Scientist: The target is a DUF3244 domain-containing protein from Bacteroides eggerthii: MADTRSSPAILITQDNNIIYIYTDSPIQNIKITVKDETGNLVYSEYITNIYNRYPIFINNAESGIYMINLTINYTFQYYGIFDINE

The starting design is a 91-residue minibinder: MKEIFISITLEKLEHEKEDGVEVEGNSYAIRVKIDNIQMSIIIPKEPEAEEKARRVVNMIKDVAKELLSEEEFEKFSEKLDERLEKALEEN

Folding the sequences together gives this model.
């Protein structure tokens, strides 16, 4: 019998240089990357055991468009696009 | 009065070629902006995307409740629900 429990629901918020990752269920493993519009990596982190909300601080980011990519439990890919103003 | 933007759209996964992959279900791109605070997610194409979209909207309401007055929140919530239901009706 297949296990059909769904993956977590994810919401990404951005307030200036602070990005929050929200989830409605526990996440065992999450890989986070943030890239600028030319594809340069400006943030990378690997986290275990996120329960509810996790803050990311993007220091010294220039104004512009950024893409955040999340790999949850090595399998599920989510992403968001944000416009950071300094 | 805060500046509010709400967008919920369906995104279909385009085929690579025939025999490529046609993933059943709909993908949702949800974007909300309240003043300078942006909220977004692109929900991967999967059979449960509609359920996940509903869960995300609830999470957005939880965040928006912290940002808006009670009156602003009620209007926001009503409009957010309308946009979600419209997006769900399109497929």
């Amino acid at each position: 019998m297949a296990d059909t429990r769904s993956s977590p629901a994810i919401l990404i918020t951005q307030d200036n240089n602070i990005i929050y990752i929200y989830t409605d269920s526990p996440i065992q493993n999450i890989k986070i990357t943030v890239k600028d519009e030319t594809g340069n990596l400006v943030y990378s982190e690997y986290i275990t055991n996120i329960y509810n909300r996790y803050p990311i601080f993007i220091n010294n980011a220039e104004s512009g468009i950024y893409m955040i990519n999340l790999t949850i439990n090595y399998t599920f890919q989510y992403y968001g696009i944000f416009d950071i103003n300094e | 009065m805060k500046e509010i933007f709400i967008s919920i759209t369906l995104e279909k996964l385009e085929h690579e070629k025939e025999d490529g992959v046609e993933v059943e279900g709909n993908s949702y791109a949800i974007r909300v902006k309240i003043d300078n605070i942006q909220m977004s997610i692109i929900i991967p194409k999967e059979p449960e995307a509609e359920e996940k979209a509903r869960r995300v909207v609830n999470m957005i309401k939880d965040v928006a409740k912290e940002l808006l007055s009670e009156e602003e929140f009620e209007k926001f919530s009503e409009k957010l629900d309308e946009r979600l239901e419209k997006a769900l009706e399109e497929n």

Where do they meet?

Colleague: The binder's third strand makes backbone hydrogen bonds with target I12, Q14 and Y79. Its first helix covers target A9 to L11, Y22 and T23, and reaches loop residues S7 and D24 there. Nothing here is measured; all structures and effects on binding are a model's predictions.

Scientist: How does I41M with E46I look for binding?

Colleague: Very poor; predicted binding deteriorates sharply. Binder I41, on the third strand, nestles against target I10, I12 and Y78, while loop residue E46 only grazes target S7. The mutant cannot be placed reliably. That hydrophobic patch may prefer a branched, strand-favoring isoleucine to a flexible methionine, but neither change is isolated. The starting design remains the incumbent.

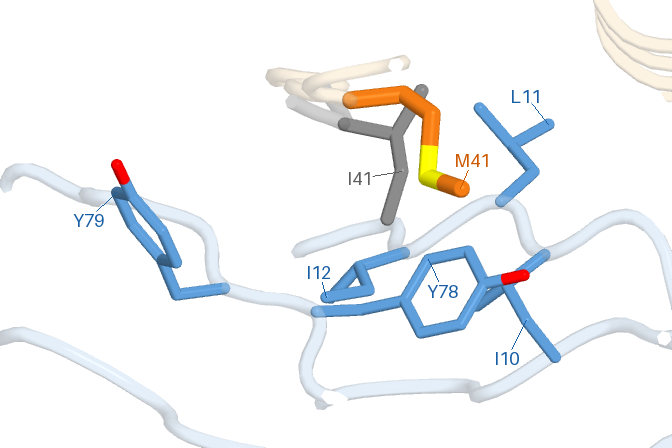
I41M laid onto the earlier pose, with the old side chain gray, the new one orange, and target I10, I12 and Y78 blue. These views use one predicted model apiece and draw its polar contacts as dashes; a bond that most other predictions lack is treated as absent in the text.

Scientist: True or false: I37V with K52L weakens binding.

Colleague: False, it is predicted to strengthen it, and this mutant becomes the incumbent. Strand position 37 touches target D15 either way. In the first helix, K52 hydrogen-bonds to target S7 and Y78; leucine instead rests against target S7 and A9, while binder E48 gains a hydrogen bond to that serine. Leucine may be easier to bury than a charged lysine, though I37V could contribute.

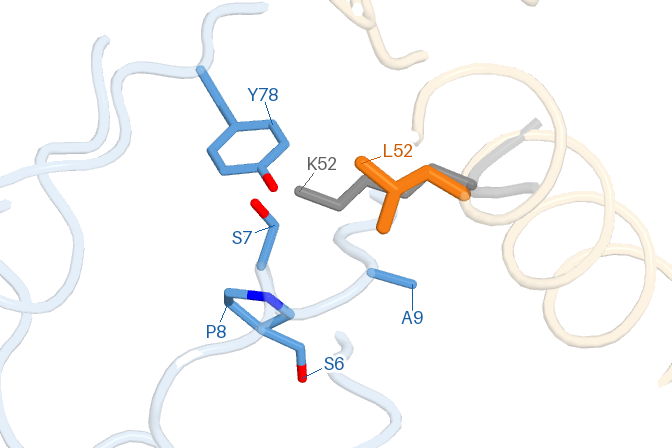
K52L beside target S7, A9 and Y78.

Scientist: Help me understand how I42K affects recognition of the target.

Colleague: Modelled recognition suffers badly, so I42 stays. It lies against target Y79 on the binder's pairing strand, and with lysine no dependable complex emerges. Putting a charge there probably spoils a hydrophobic contact that supports the pairing.

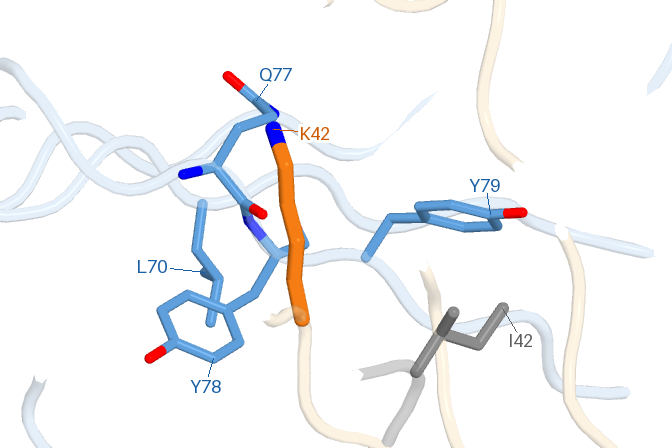
I42K laid onto the earlier pose, near target Q77, Y78 and Y79.

Scientist: Is R55E an upgrade?

Colleague: No, a large predicted downgrade, and it is dropped. From the first helix, R55 forms a salt bridge with target D24, hydrogen-bonds to the target's S7 backbone and touches its A9. The mutant has no trustworthy placement, plausibly because glutamate repels the aspartate that arginine attracts.

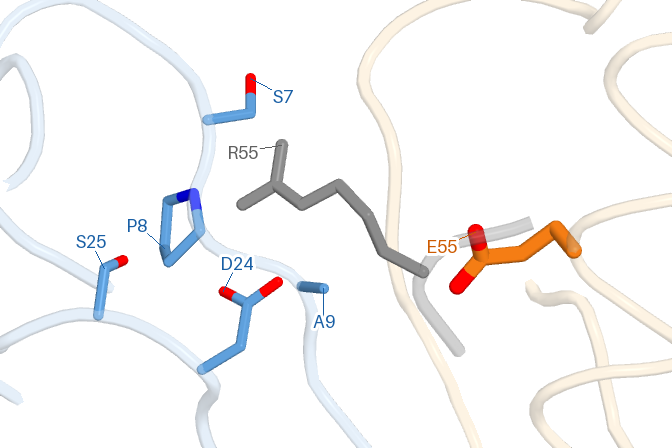
R55E laid onto the earlier pose, near target S7, A9 and D24.

Scientist: I need a short answer: what is the expected effect of L13K with R55K?

Colleague: Essentially no effect on binding is expected, and the incumbent stands. Binder loop position 13 loses its contact with target Y79. K55 still touches target A9 but lacks arginine's salt bridge and hydrogen bond. Those bonds therefore seem dispensable, at least in this pair, suggesting that the trouble with R55E is its negative charge.

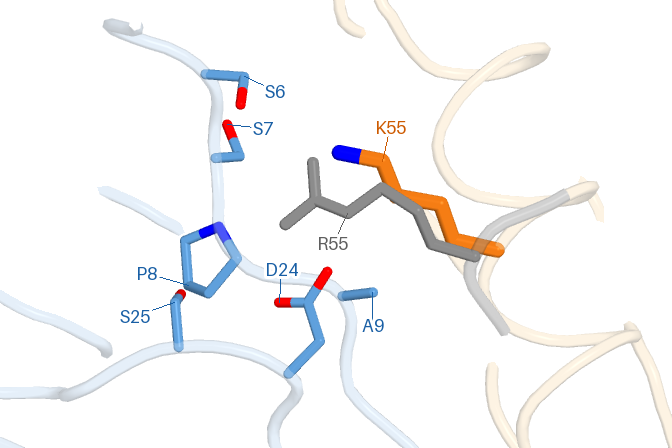
R55K beside target S7, A9 and D24.

Scientist: Briefly: E46L and binding?

Colleague: It improves predicted binding and joins the incumbent. The glutamate in this binder loop has no lasting partner, whereas leucine reaches target F76, and binder P44 gains contact with target Y78. A nonpolar side chain likely suits these aromatic neighbors better.

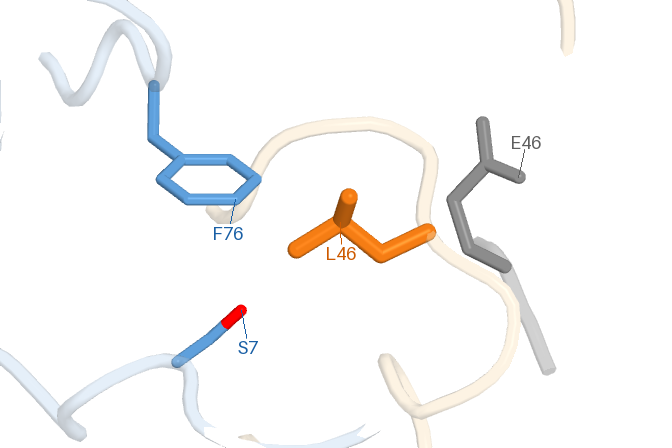
E46L with target S7 and F76.

Scientist: How does S40A with K79E look?

Colleague: Unremarkable, with computed binding about unchanged, so neither is kept. On the third strand, alanine loses serine's hydrogen bond to the target's I81 backbone, but preserves backbone pairing with target I12 and contact with target F82. The hydroxyl appears optional. Binder position 79, in the second helix, makes no persistent target contact with either charge.

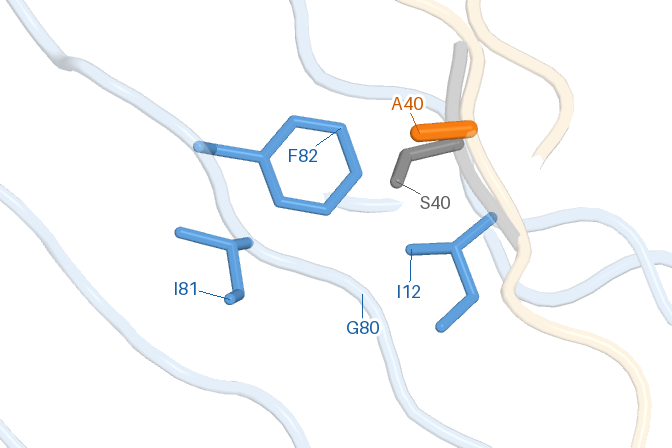
S40A beside target I12, I81 and F82.

Scientist: True or false: L13F, H15P and E48G together make a weaker binder.

Colleague: False; the prediction is a stronger one, and all three loop changes enter the incumbent. Binder L13 and H15 have no stable contacts in the preceding design, but F13 meets target M67 and Y79, and P15 also leans on that tyrosine. Position 48 trades a hydrogen bond to target S7 for a backbone bond to target T4.

Binder L46 and P47 now engage that threonine too, and I43 reaches target Y78, while L52 leaves target S7. Added hydrophobic cover and a loop reshaped around glycine could both help; their shares cannot be separated.

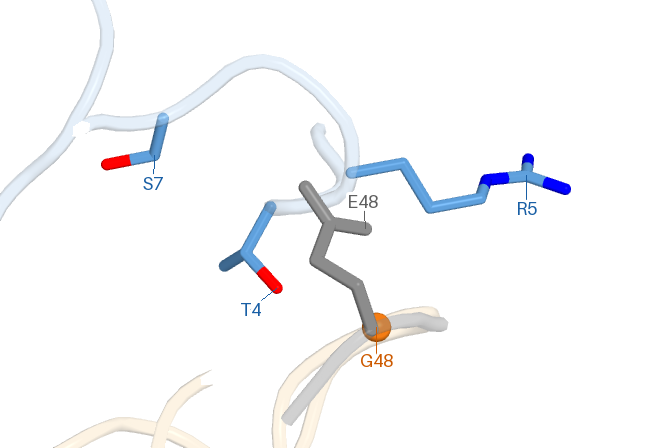
E48G with target T4, R5 and S7.

Scientist: I wonder what P47V does to recognition.

Colleague: Recognition suffers greatly in the model, so proline stays. The backbone of binder P47 hydrogen-bonds with target T4, whereas valine holds no regular contact. Binder I43 also loses target Y78, and binder L52 loses target T4. Proline's ring restricts the backbone, which may hold this loop in a shape that serves its neighbors as well.

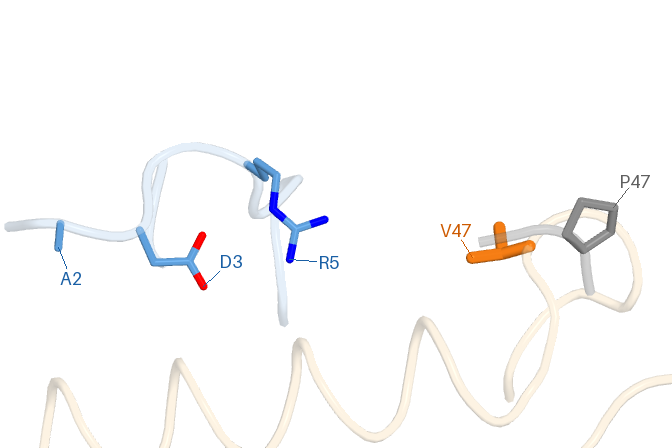
P47V near target A2, D3 and R5.

Scientist: Is E18P an upgrade?

Colleague: No, more of a sidegrade in predicted binding, and the incumbent is unchanged. Binder loop residue E18 forms a salt bridge with target K35, and proline offers no replacement contact. Such bridges often add little when water competes for the charges, which may apply here.

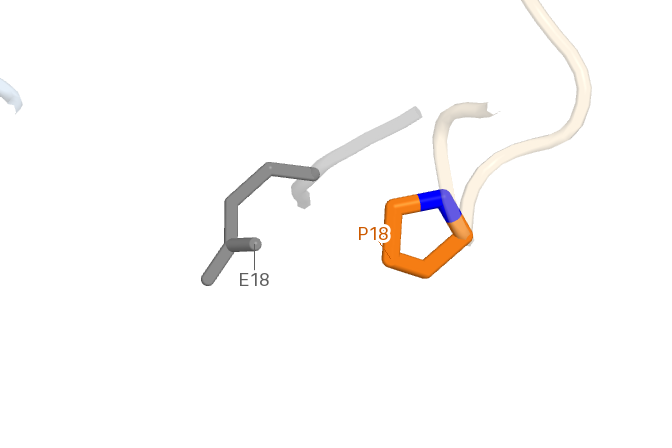
E18P with the old binder laid onto the new pose and no target residue close enough to draw.

Scientist: For my report, what should I expect from S40I with G48Y?

Colleague: They are expected to diminish binding, and both are dropped. I40 keeps the pairing with target I12 and contact with target F82, but loses the bond to target I81. Y48 touches target S7 in place of glycine's backbone bond to target T4. Binder Q38, M39 and I43 also lose contacts with target F82, L11 and Y78, respectively. Extra bulk at either position may unsettle the strand.

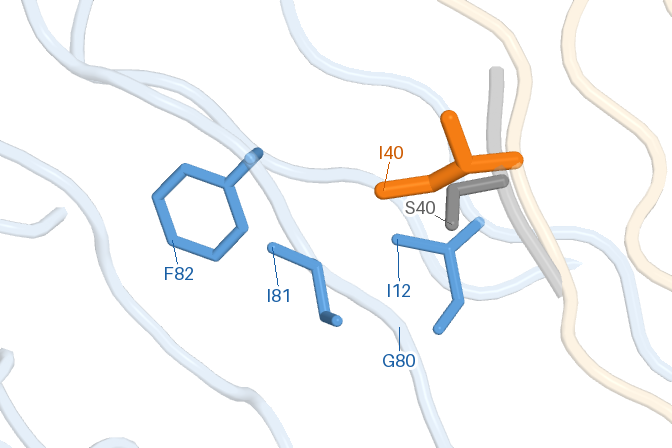
S40I beside target I12, I81 and F82.

Scientist: In brief, M39I and binding?

Colleague: No appreciable effect is predicted, and M39 stays. Both side chains lie against target L11 and T13 from the third strand, so this spot seems to accept either hydrophobic shape.

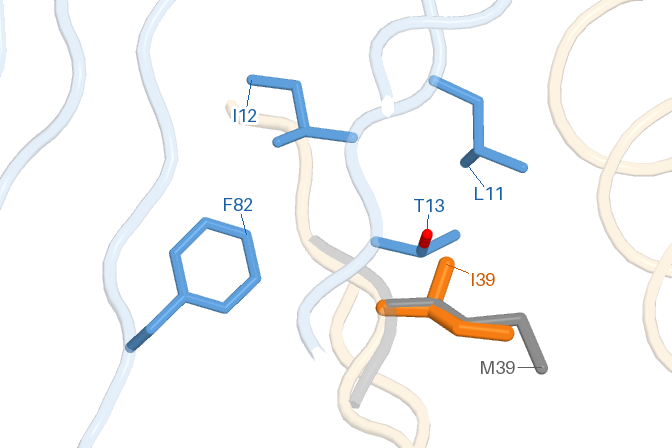
M39I with target L11 and T13.

Scientist: How do P47K, V56I and M59W look together?

Colleague: Very poor; computed binding falls steeply and the incumbent holds. Binder P47 bonds with target T4. In the first helix, V56 just brushes target A9 to L11, while M59 fits among those residues and target Y22 and T23. The mutant yields no convincing arrangement. Larger helix residues might crowd that patch, but losing proline could be enough, given P47V.

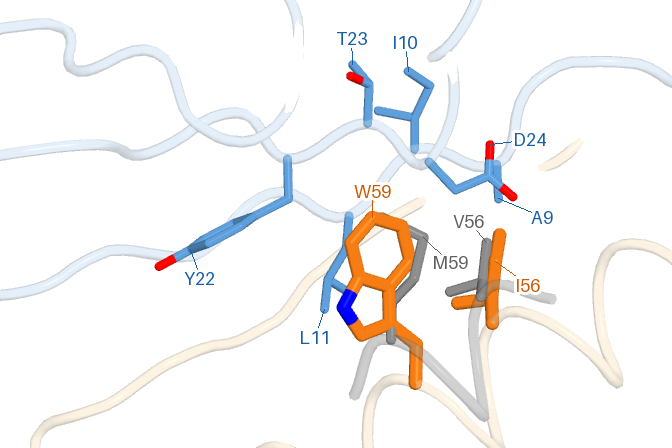
M59W and V56I near target A9, I10, L11, Y22 and T23.

Scientist: True or false: P15G weakens binding.

Colleague: False; modelled binding barely shifts, and P15 is retained. Proline in this binder loop sits against target Y79, which glycine hardly reaches. That contact seems minor, hinting that the earlier triple mutant owes more to L13F or E48G.

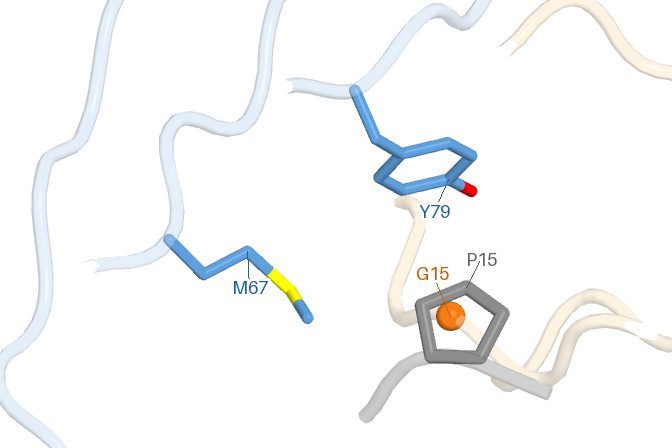
P15G near target M67 and Y79.

Scientist: Can you explain the effect of M59F on recognition?

Colleague: Predicted recognition suffers, so methionine stays. Phenylalanine keeps contact with target L11, Y22 and T23 and adds D24, but gives up target A9 and I10. Binder V63 also leaves target Y22, and a new salt bridge from binder D19 to target K35 does not compensate. A rigid ring probably follows this surface less well than methionine's flexible chain.

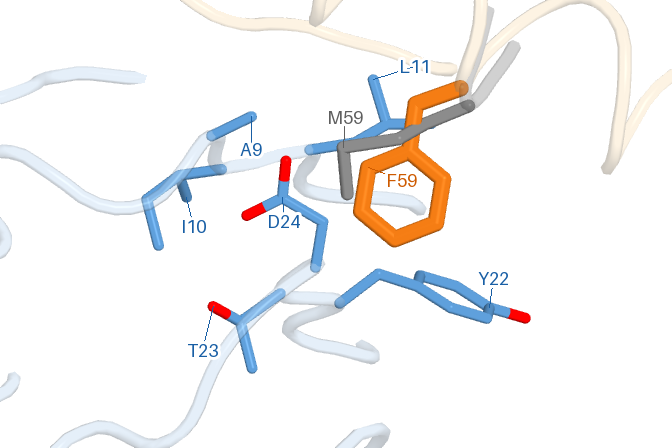
M59F among target A9, I10, L11, Y22, T23 and D24.

Scientist: Is the combination of S40M, M59L and I60F an upgrade?

Colleague: No, a predicted downgrade, and none is kept. M40 still pairs with target I12, but shifts from target F82 to G80 and I81, without serine's hydrogen bond. Binder Q38 loses target F82 too. In the helix, L59 exchanges target Y22 for D24, while F60 touches target L11 as isoleucine does. Binder V56 and V63 gain contacts with target A9 and L11, respectively. Poorer cover of the target's aromatic residues may outweigh those gains, but no single change can be blamed.

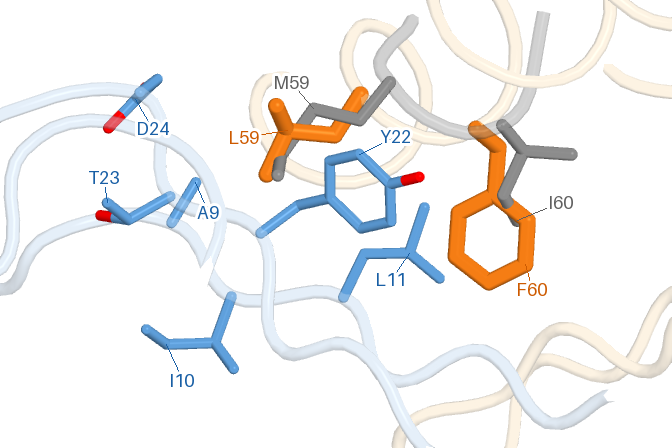
M59L and I60F near target L11, Y22, T23 and D24.

Scientist: Which design is best overall?

Colleague: The one carrying L13F, H15P, I37V, E46L, E48G and K52L. Its interface is confidently modelled, and it is predicted to bind far better than the start: MKEIFISITLEKFEPEKEDGVEVEGNSYAIRVKIDNVQMSIIIPKLPGAEELARRVVNMIKDVAKELLSEEEFEKFSEKLDERLEKALEEN

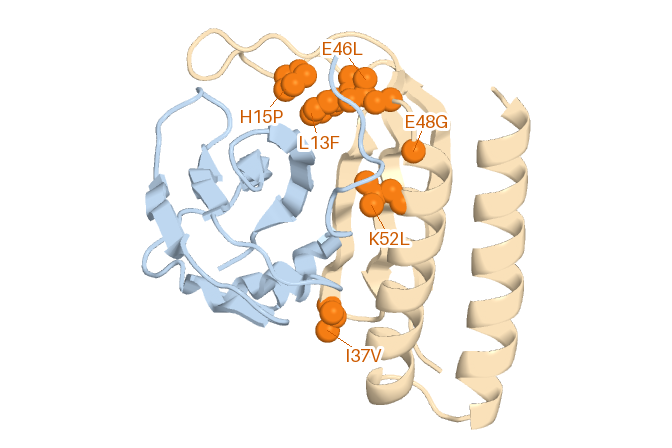
The final complex, with the target pale blue, the binder pale orange and side chains that differ from the start as orange spheres.

Scientist: What does this target want from a binder?

Colleague: The predictions favor a strand whose positions 38, 40 and 42 pair with the backbone of target Q14, I12 and Y79, with isoleucines at 41 and 42 covering hydrophobic neighbors. Binder position 40 seems best kept small, while 39 accepts methionine or isoleucine. On the helix, they favor flexible methionine at 59, arginine or lysine at 55 near target D24, and probably leucine at 52. In the binder's loops, leucine at 46 and proline at 47 have direct support; phenylalanine at 13 and glycine at 48 are supported only in combination.

They argue against lysine at binder position 42, glutamate at 55, replacing P47 and an aromatic ring at 59. Bulk at 40 or 48 is suspect, though never examined alone. Individual salt bridges appear to matter less than strand pairing, loop shape and well-fitted nonpolar side chains.